Antibody mutations against an archaeal photosystem reaction center subunit H

The target is photosystem reaction center subunit H from Archaea, possibly just one domain of it. Its site combines strand surface with loops rich in glutamate. The binder is an antibody Fv with a heavy chain (HC) and a light chain (LC), each numbered sequentially as shown. All structures and binding outcomes here are computed predictions, not measurements.

Target: MLEEASQLENIEVFTPWGVSVGFITSLEVDDEKGEITSLFLEETNEKLVENGSSILIPFRWVQAVGDVVILRYFPQDIPIRSIEEQGPMAYGY

Starting design: VH: QVQLQQSGPELVRPGASVKMSCKASGYIFTIHKMHWVKQRPGQALEWIGMIRPENGETTLNQKFRGKATLNVDKSSNTAYMQLSSLTSEDSAVYYCARDSVFYFYWGQGTTLTVSS VL: DIQMTQSPASLSASVGETVTITCRASENIRRRVTWYQQKQGKSPQLLVYNANILDEGVPSRFSGSGSGTQFSLKINSLQPEDFGGYFCQHLGNNTTTFGGGTKLEVK

Predicted starting complex, target first:
């Protein structure tokens, strides 16, 4: 489980409609369960994420994992924004 | 629109130091890394290193350790690179570049000529 | 660190010809390759990113291909304005590496 988590680093993430969000920088895991909880993308597609900000994508949004990651959902009409411009982190819904 | 305005050309003598600047506009300066790249006449691009403006953390190409020092001034949205102990091998065009997920946004370049 | 090996270093061709420039990565970088054109004395100009996505405004005679470790930039039916420098880039999370470049000259 955790050993396969490193294989997701640098894998490209796509919206359900085939637009690249970016590449996985690292994973957030639940240490006690050894489960992936989020994908961290430090740089993102500026056409999808405001300012190209960093985002955490909940793993429950993942539809498929293979040569790429395909999401079942990505926000279109809700701005994805950094946390209050206090830091580089932004949340995806 | 992302713009990177670099300082003007420099003519310096061997053994001196030089500090060049890269003023950023059109984006939130602290969100993206700033890179520096060297290009000697007729030669390939060489990555010097990058700096994270939010905290000043740097990563340098090992070839440039001791040669290049990277800094930022968040209040002026400006990145700086200092080159020390200049030799003729340092004569080149130097670019600053803002990264993104796919590619660089490039400055116009600063020409450095090291001449005795 | 990832190395990018670009070939050829120089290439002579005539207007109307088709040319191909290649980059090889030292390890699997999936599709994280970007191609630039660089005219003498100018900053690099984006052509193709993510291996095969053409930047807006770039003529359709340019195309990129490849994945894993082998990548190509193809220019169909060369035009006079296509002569100049070309290079590939791998942009990783904390570092970047450039190919050695290709000088495309008119024959």
């Amino acid at each position: 489980m955790l050993e396969e988590a490193s294989q997701l680093e640098n894998i490209e993430v796509f919206t359900p409609w085939g637009v690249s969000v970016g590449f996985i920088t690292s994973l957030e895991v639940d240490d006690e369960k050894g489960e992936i909880t989020s994908l961290f993308l430090e740089e993102t597609n500026e056409k999808l994420v405001e300012n190209g900000s960093s985002i955490l994508i909940p793993f429950r949004w993942v539809q498929a994992v293979g040569d790429v990651v395909i999401l079942r959902y990505f926000p279109q009409d809700i701005p994805i924004r950094s946390i209050e411009e206090q830091g580089p982190m932004a949340y995806g819904y | 629109q992302v713009q990177l305005q670099q300082s003007g050309p420099e003519l310096v003598r061997p053994g001196a130091s030089v500090k060049m600047s890269c003023k950023a506009s059109g984006y939130i300066f602290t969100i993206h890394k700033m890179h520096w790249v060297k290009q000697r006449p007729g030669q390939a691009l060489e990555w010097i290193g990058m700096i994270r403006p939010e905290n000043g953390e740097t990563t340098l190409n090992q070839k440039f350790r001791g040669k290049a020092t990277l800094n930022v001034d968040k209040s002026s949205n400006t990145a700086y690179m200092q080159l020390s102990s200049l030799t003729s091998e340092d004569s080149a065009v130097y670019y600053c570049a803002r990264d993104s997920v796919f590619y660089f946004y490039w400055g116009q370049g600063t020409t450095l000529t090291v001449s005795s | 660190d990832i190395q990018m090996t670009q070939s050829p270093a120089s290439l002579s061709a005539s207007v109307g010809e088709t040319v191909t420039i290649t980059c090889r990565a030292s390890e699997n970088i999936r599709r994280r390759v970007t191609w630039y054109q660089q005219k003498q004395g100018k900053s690099p100009q984006l052509l193709v990113y993510n291996a095969n996505i053409l930047d807006e405004g770039v003529p359709s005679r340019f195309s990129g291909s490849g994945s894993g470790t082998q990548f190509s930039l193809k220019i169909n039916s060369l035009q006079p304005e296509d002569f100049g420098g070309y290079f590939c880039q791998h942009l990783g999370n904390n570092t970047t590496t450039f190919g050695g470049g290709t000088k495309l000259e008119v024959k």

The target's strands present Asn10, Glu12 and Phe23, and its loops present Glu42 through Glu46, Asn51 and Gly52. Residues marked HC or LC belong to the antibody, and unmarked ones to the target. Each mutant is built on and compared with the working design, the best so far.

1. HC Y105N + LC R30F + LC N93H would impair recognition of the target. True? True, predicted recognition falls sharply. In the starting design, HC Tyr105 hydrogen-bonds to Glu46 and LC Asn93 to Asn10, while LC Arg30 only grazes the target. The shorter HC Asn105 may not reach its partner, but the mutant has no reliable pose to confirm this.

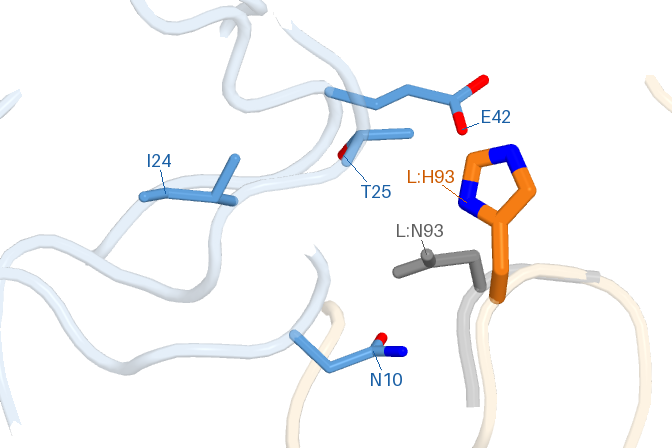
LC N93H overlaid on the earlier pose near Asn10, Thr25 and Glu42, with the old side chain gray, the new one orange and target residues blue. Each close-up shows one of several predicted models, with close polar atoms joined by dashes; the text goes by what most predictions agree on, which may be fewer bonds.

2. With HC I28F + HC I31L + HC H32R, is binding tightened or loosened? Greatly loosened, by the prediction. Both isoleucines lie by Asn51, HC Ile28 only marginally. HC His32 hydrogen-bonds to Glu43 and the Asn51 backbone and rests against Gly52. Arginine suits an acidic surface in principle, yet may be too long for this niche. The new placement is uncertain.

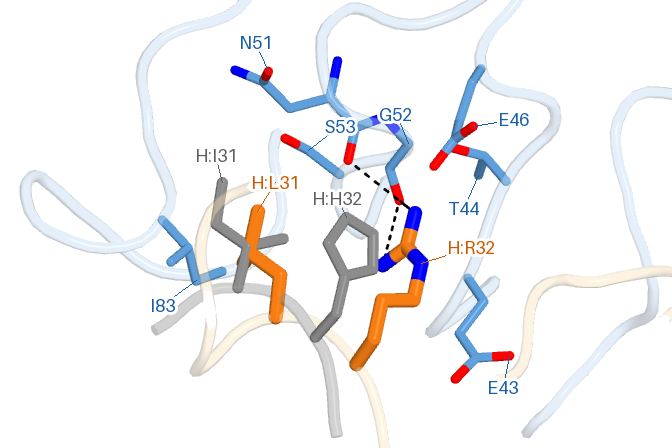
HC H32R and HC I31L near Glu43, Asn51 and Gly52.

3. Could HC I31D + LC R30K + LC N50P give a tighter hold? No, a much looser hold is predicted, with no dependable pose. LC Lys30 conserves the charge at the site's edge, but HC Asp31 replaces a nonpolar contact with Asn51, and proline cannot donate the hydrogen bond that LC Asn50 makes to Glu12. Either loss could matter.

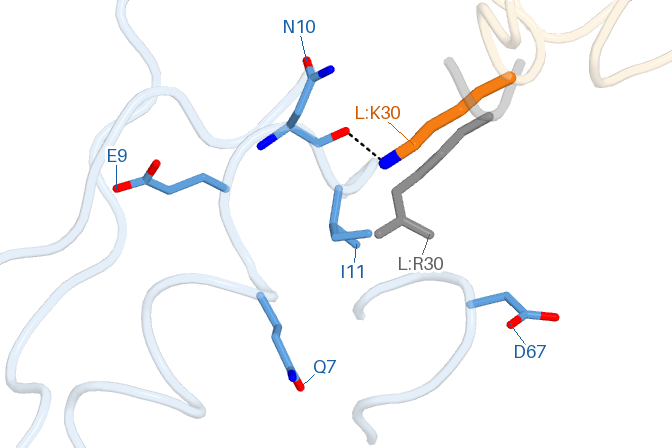
LC R30K near Asn10, Ile11 and Asp67.

4. Would HC D99L + HC V101I + LC R31S bind better or worse than the working design? Worse, as modelled. HC Leu99 removes a negative charge beside Glu43, and HC Ile101 trades contact with Phe23 for Asn45. LC Ser31 gives up the salt bridge to Glu12. The links from HC Lys33 to Glu43 and HC Tyr105 to Glu46 also vanish. These losses probably outweigh the relief from repulsion.

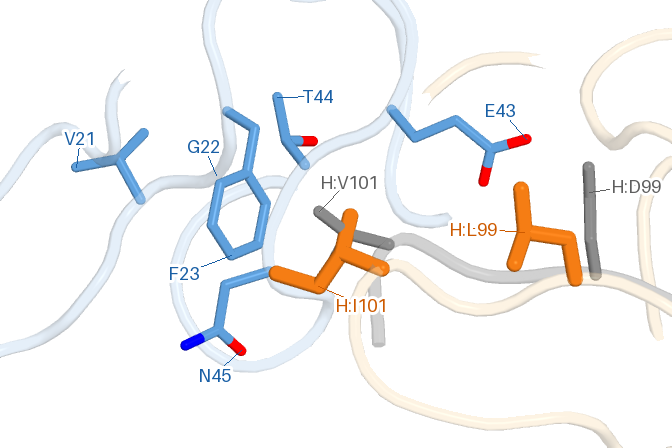
HC V101I and HC D99L near Phe23, Glu43, Thr44 and Asn45.

5. HC K33N + HC V101L + LC N93D would impair recognition. True? True, a severe impairment is predicted. HC Lys33 forms salt bridges with Glu42 and Glu43, which neutral asparagine cannot replace. The mutations also alter the contacts with Phe23 and Asn10, and without a trustworthy pose their effects cannot be separated.

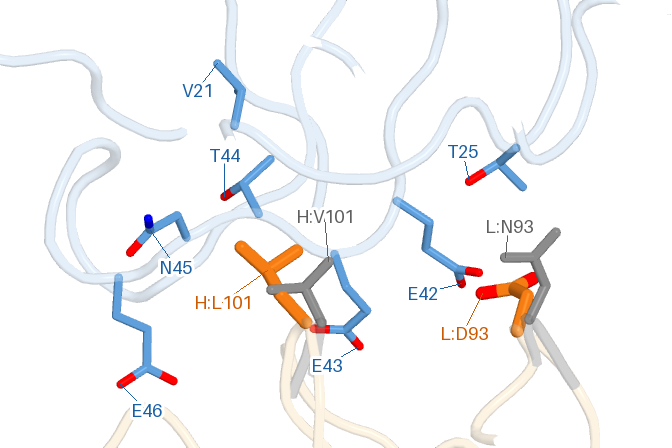
HC V101L and LC N93D overlaid on the earlier pose near Thr25, Glu42, Glu43 and Thr44.

6. With HC R98H + LC R30E + LC R31K, is binding tightened or loosened? Much loosened, by the look of the model, which finds no settled pose. HC Arg98 pairs with Glu46 and LC Arg31 with Glu12. Lysine keeps the charge, but histidine is mostly neutral, and LC Glu30 puts an acid near Asp67. The shift toward negative charge plausibly hurts.

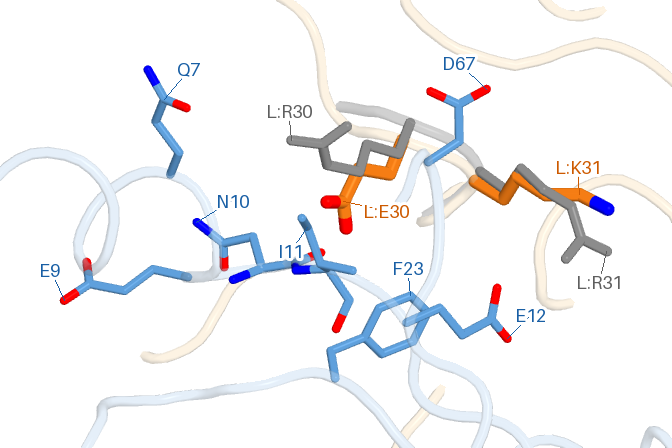
LC R30E and LC R31K overlaid on the earlier pose near Glu12, Phe23 and Asp67.

7. Could HC H32N + HC Y105D + LC R30K give a tighter hold? No, the computed hold is far looser, and the pose is unresolved. Asparagine may not reproduce the hydrogen bonds of HC His32, while HC Asp105 replaces a donor to Glu46 with a group likely to repel it.

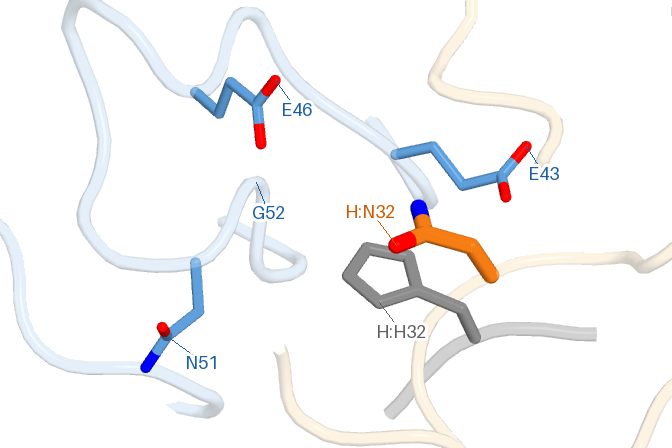
HC H32N near Glu43, Asn51 and Gly52.

8. Would HC R52K + HC D99Y + LC R31N bind better or worse than the working design? Worse, the prediction says. HC Arg52 pairs with Glu42, and lysine has less reach. HC Tyr99 removes an acid but adds bulk, and LC Asn31 cannot form a salt bridge with Glu12. No firm pose shows which effect dominates.

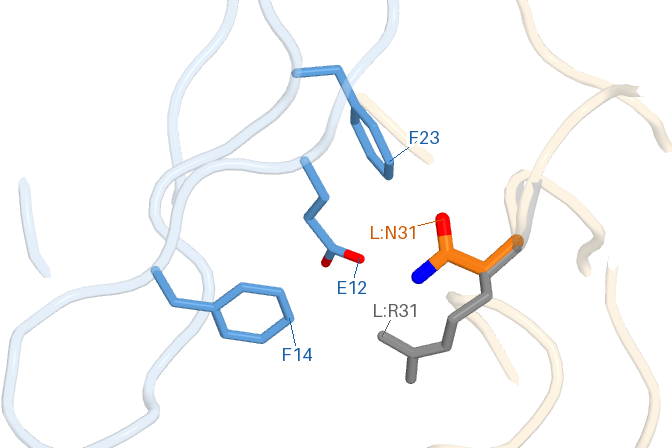
LC R31N overlaid on the earlier pose near Glu12, Phe14 and Phe23.

9. HC K33R + HC R52K + HC Y105D would impair recognition. True? True, and the predicted loss is large, leaving no credible pose. Swapping lysine and arginine preserves the charge facing Glu42 and Glu43, though perhaps not the geometry. HC Asp105 is again a suspect, given the nearby Glu46.

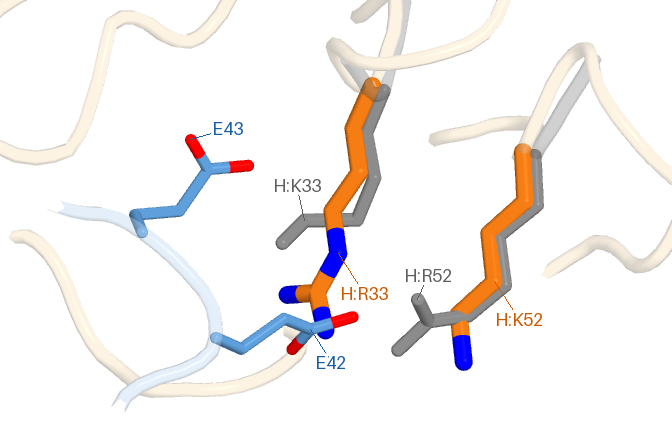
HC K33R and HC R52K overlaid on the earlier pose near Glu42 and Glu43.

10. With HC I28N + HC H32Q + LC N50Y, is binding tightened or loosened? Seemingly neither, as computed, but the antibody sits differently. HC Asn28 brushes Lys47, and HC Gln32 meets Val19 instead of Glu43 and Asn51. LC Tyr50 leaves Glu12, lies against Ala64, Gly66, Val68 and Ile70, and hydrogen-bonds to Asp67. The new contacts may offset those lost. The starting sequence remains the working design.

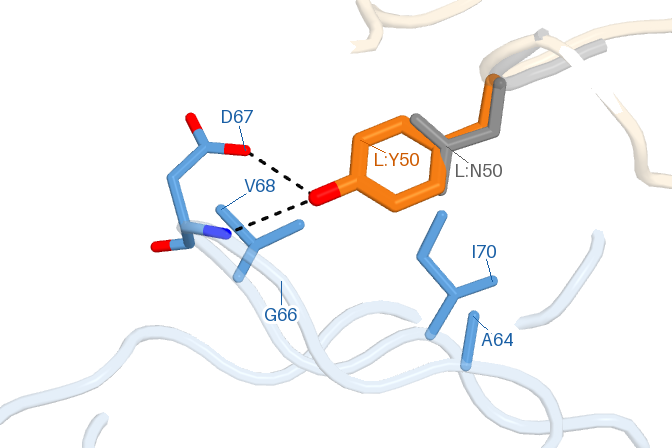
LC N50Y near Ala64, Asp67, Val68 and Ile70, with the old binder overlaid on the new pose.

11. Could HC D99S + HC V101P + LC V33F give a tighter hold? Yes, a far tighter hold is predicted. HC Ser99 hydrogen-bonds to Glu43, where aspartate had set like charges together. HC Pro101 keeps the contacts with Phe23, Glu43 and Thr44 and adds Gly22, while HC Lys33 gains a backbone hydrogen bond with Glu43. LC position 33 has no lasting target contact before or after. Relieving repulsion while preserving the salt bridges is a plausible explanation, though no mutation is tested alone. This becomes the working design.

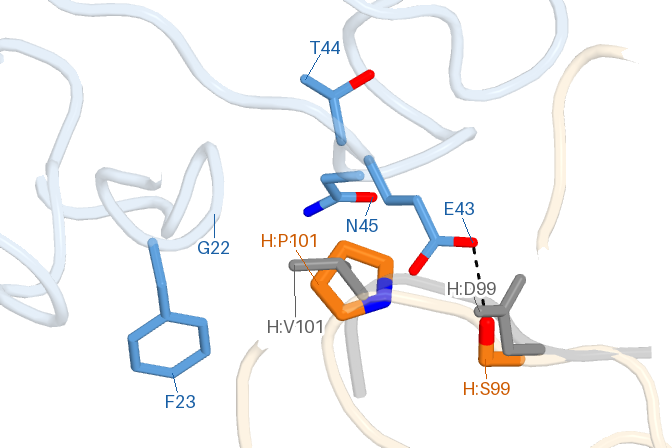
HC V101P and HC D99S near Gly22, Phe23, Glu43 and Thr44.

12. Would HC I31D + HC K33R + HC S99Q bind better or worse than the working design? Far worse, in the model. HC Asp31 turns a simple contact with Ser53 into a hydrogen bond and pairs with Arg81. HC Arg33 keeps the salt bridges but loses the backbone hydrogen bond with Glu43. HC Gln99 touches Glu43 without bonding to it, and HC Pro101 loses Phe23. A poorer central fit seems to outweigh the new peripheral bonds.

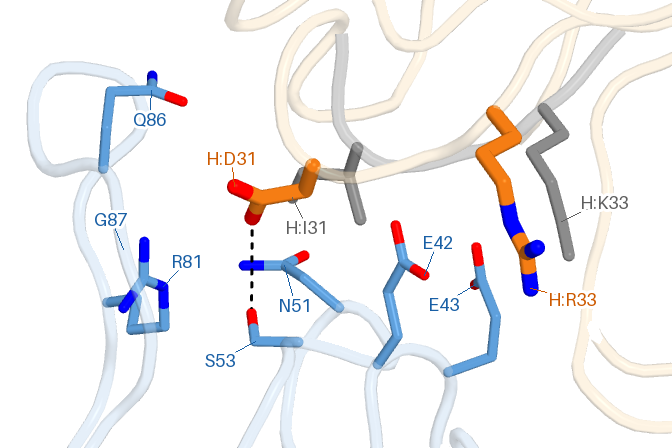
HC I31D and HC K33R near Glu42, Glu43, Ser53 and Arg81.

13. HC I28T + HC R98F + HC P101W would impair recognition. True? True, heavily so in the prediction, and no pose is convincing. HC Ile28 now leans on Asn51, and threonine offers less nonpolar surface. HC Phe98 cannot form the salt bridge to Glu46, and tryptophan may crowd the space beside Phe23 that proline fills.

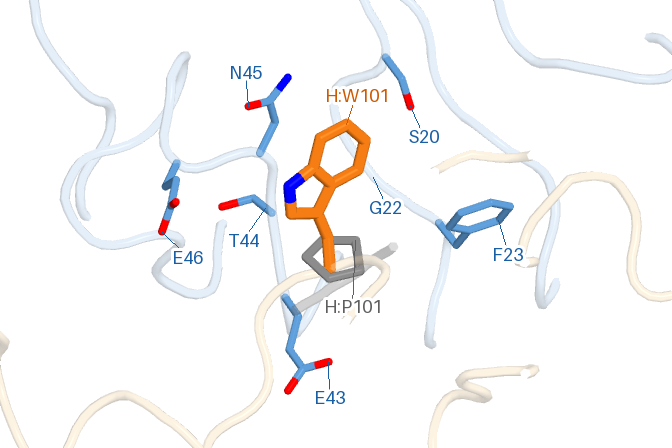
HC P101W near Gly22, Phe23, Glu43 and Thr44.

14. With LC R30G + LC Y49F + LC N50E, is binding tightened or loosened? It is expected to loosen greatly, with the placement in doubt. Glycine removes the side chain touching Ile11, while framework residue LC Tyr49 has no persistent contact to lose. LC Glu50 probably repels Glu12, the asparagine's hydrogen-bond partner.

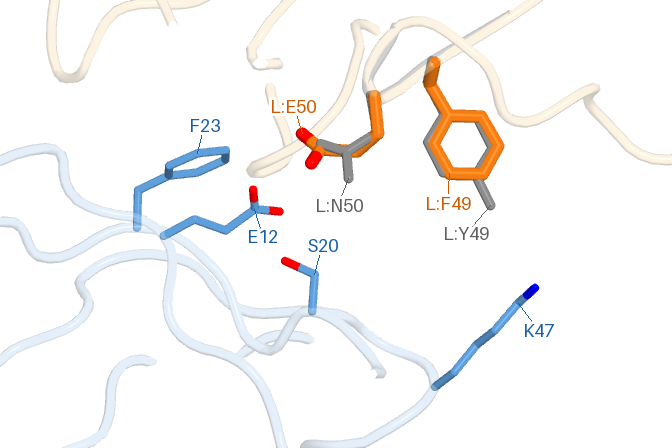
LC N50E and LC Y49F overlaid on the earlier pose near Glu12, Ser20 and Phe23.

15. Could HC P101K + LC R31P + LC N93F give a tighter hold? No, the modelled hold is much looser and the pose unreliable. Lysine may be too long for the spot beside Phe23. LC Pro31 cannot pair with Glu12, and LC Phe93 cannot keep the asparagine's hydrogen bonds to Asn10 and the Ile24 backbone.

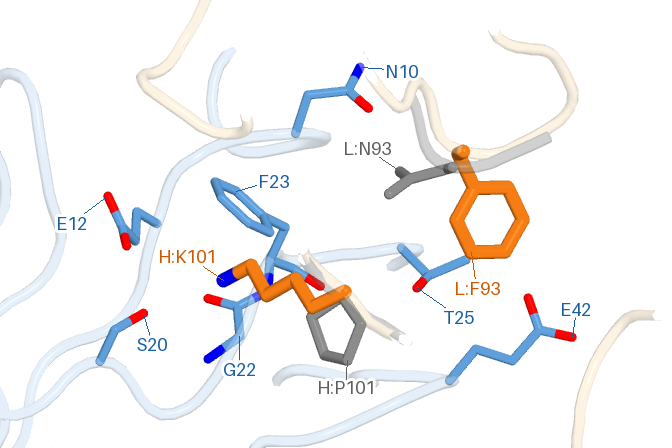
LC N93F and HC P101K overlaid on the earlier pose near Asn10, Gly22 and Phe23.

16. Would HC S99K + HC P101V + LC N93D bind better or worse than the working design? Better, by prediction. HC Lys99 lies against Glu43 and forms a salt bridge with it. HC Val101 retains Phe23, Glu43 and Thr44, and LC Arg31 settles against Glu12. There are costs: LC Asp93 loses its hydrogen bonds and brings a like charge near Glu43, while HC His32 and HC Lys33 lose their hydrogen bonds with that glutamate. The new salt bridge may more than compensate. This becomes the working design.

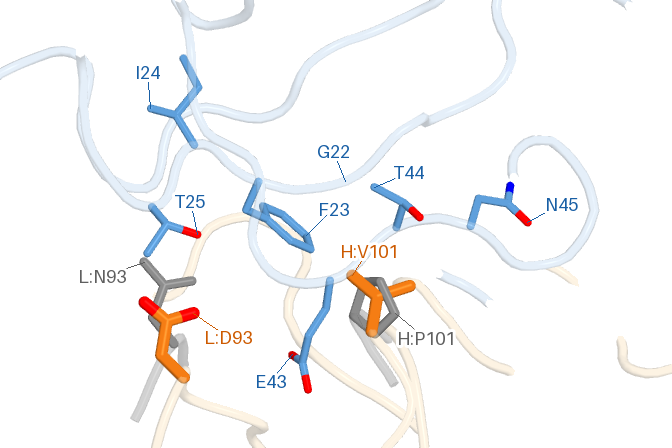
HC P101V and LC N93D near Phe23, Thr25, Glu43 and Thr44.

Mutant 16 is the best overall, with a confidently modelled interface and far better predicted binding than the start. It carries HC D99K + LC V33F + LC N93D.

Final design: VH: QVQLQQSGPELVRPGASVKMSCKASGYIFTIHKMHWVKQRPGQALEWIGMIRPENGETTLNQKFRGKATLNVDKSSNTAYMQLSSLTSEDSAVYYCARKSVFYFYWGQGTTLTVSS VL: DIQMTQSPASLSASVGETVTITCRASENIRRRFTWYQQKQGKSPQLLVYNANILDEGVPSRFSGSGSGTQFSLKINSLQPEDFGGYFCQHLGDNTTTFGGGTKLEVK

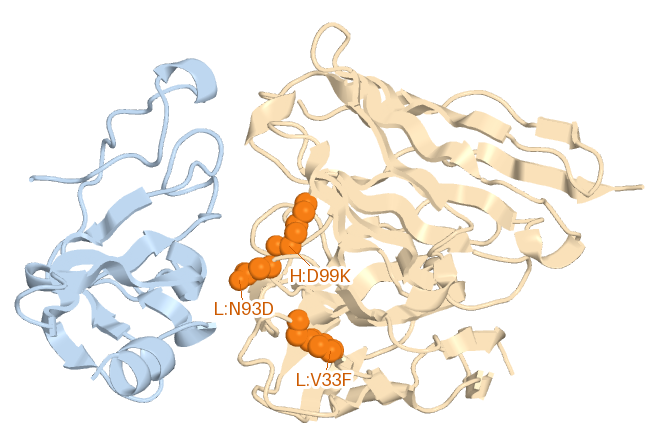
The whole final complex, with the target pale blue, the binder pale orange and side chains that differ from the start as orange spheres.

The predictions favor a binder that answers this target's glutamates with positive charge: HC Lys33 and HC Arg52 at Glu42, HC Lys33 and HC Lys99 at Glu43, HC Arg98 at Glu46, and LC Arg31 at Glu12. Serine also appears to suit HC 99 better than aspartate. Hydrogen-bonding side chains support these pairs, with HC His32 at the Asn51 backbone, HC Tyr105 at Glu46 and LC Asn50 at Glu12. Around Phe23, the favored designs have a compact valine or proline at HC 101, alongside HC Phe102 and LC Arg32, neither of which is varied.

The predictions argue against giving up salt bridges, enlarging HC 101, or placing acids at HC 105 and LC 50. LC Asp93 shows that a nearby acid can be tolerated, though not that it helps. Since every mutant combines several mutations, these preferences remain inferences.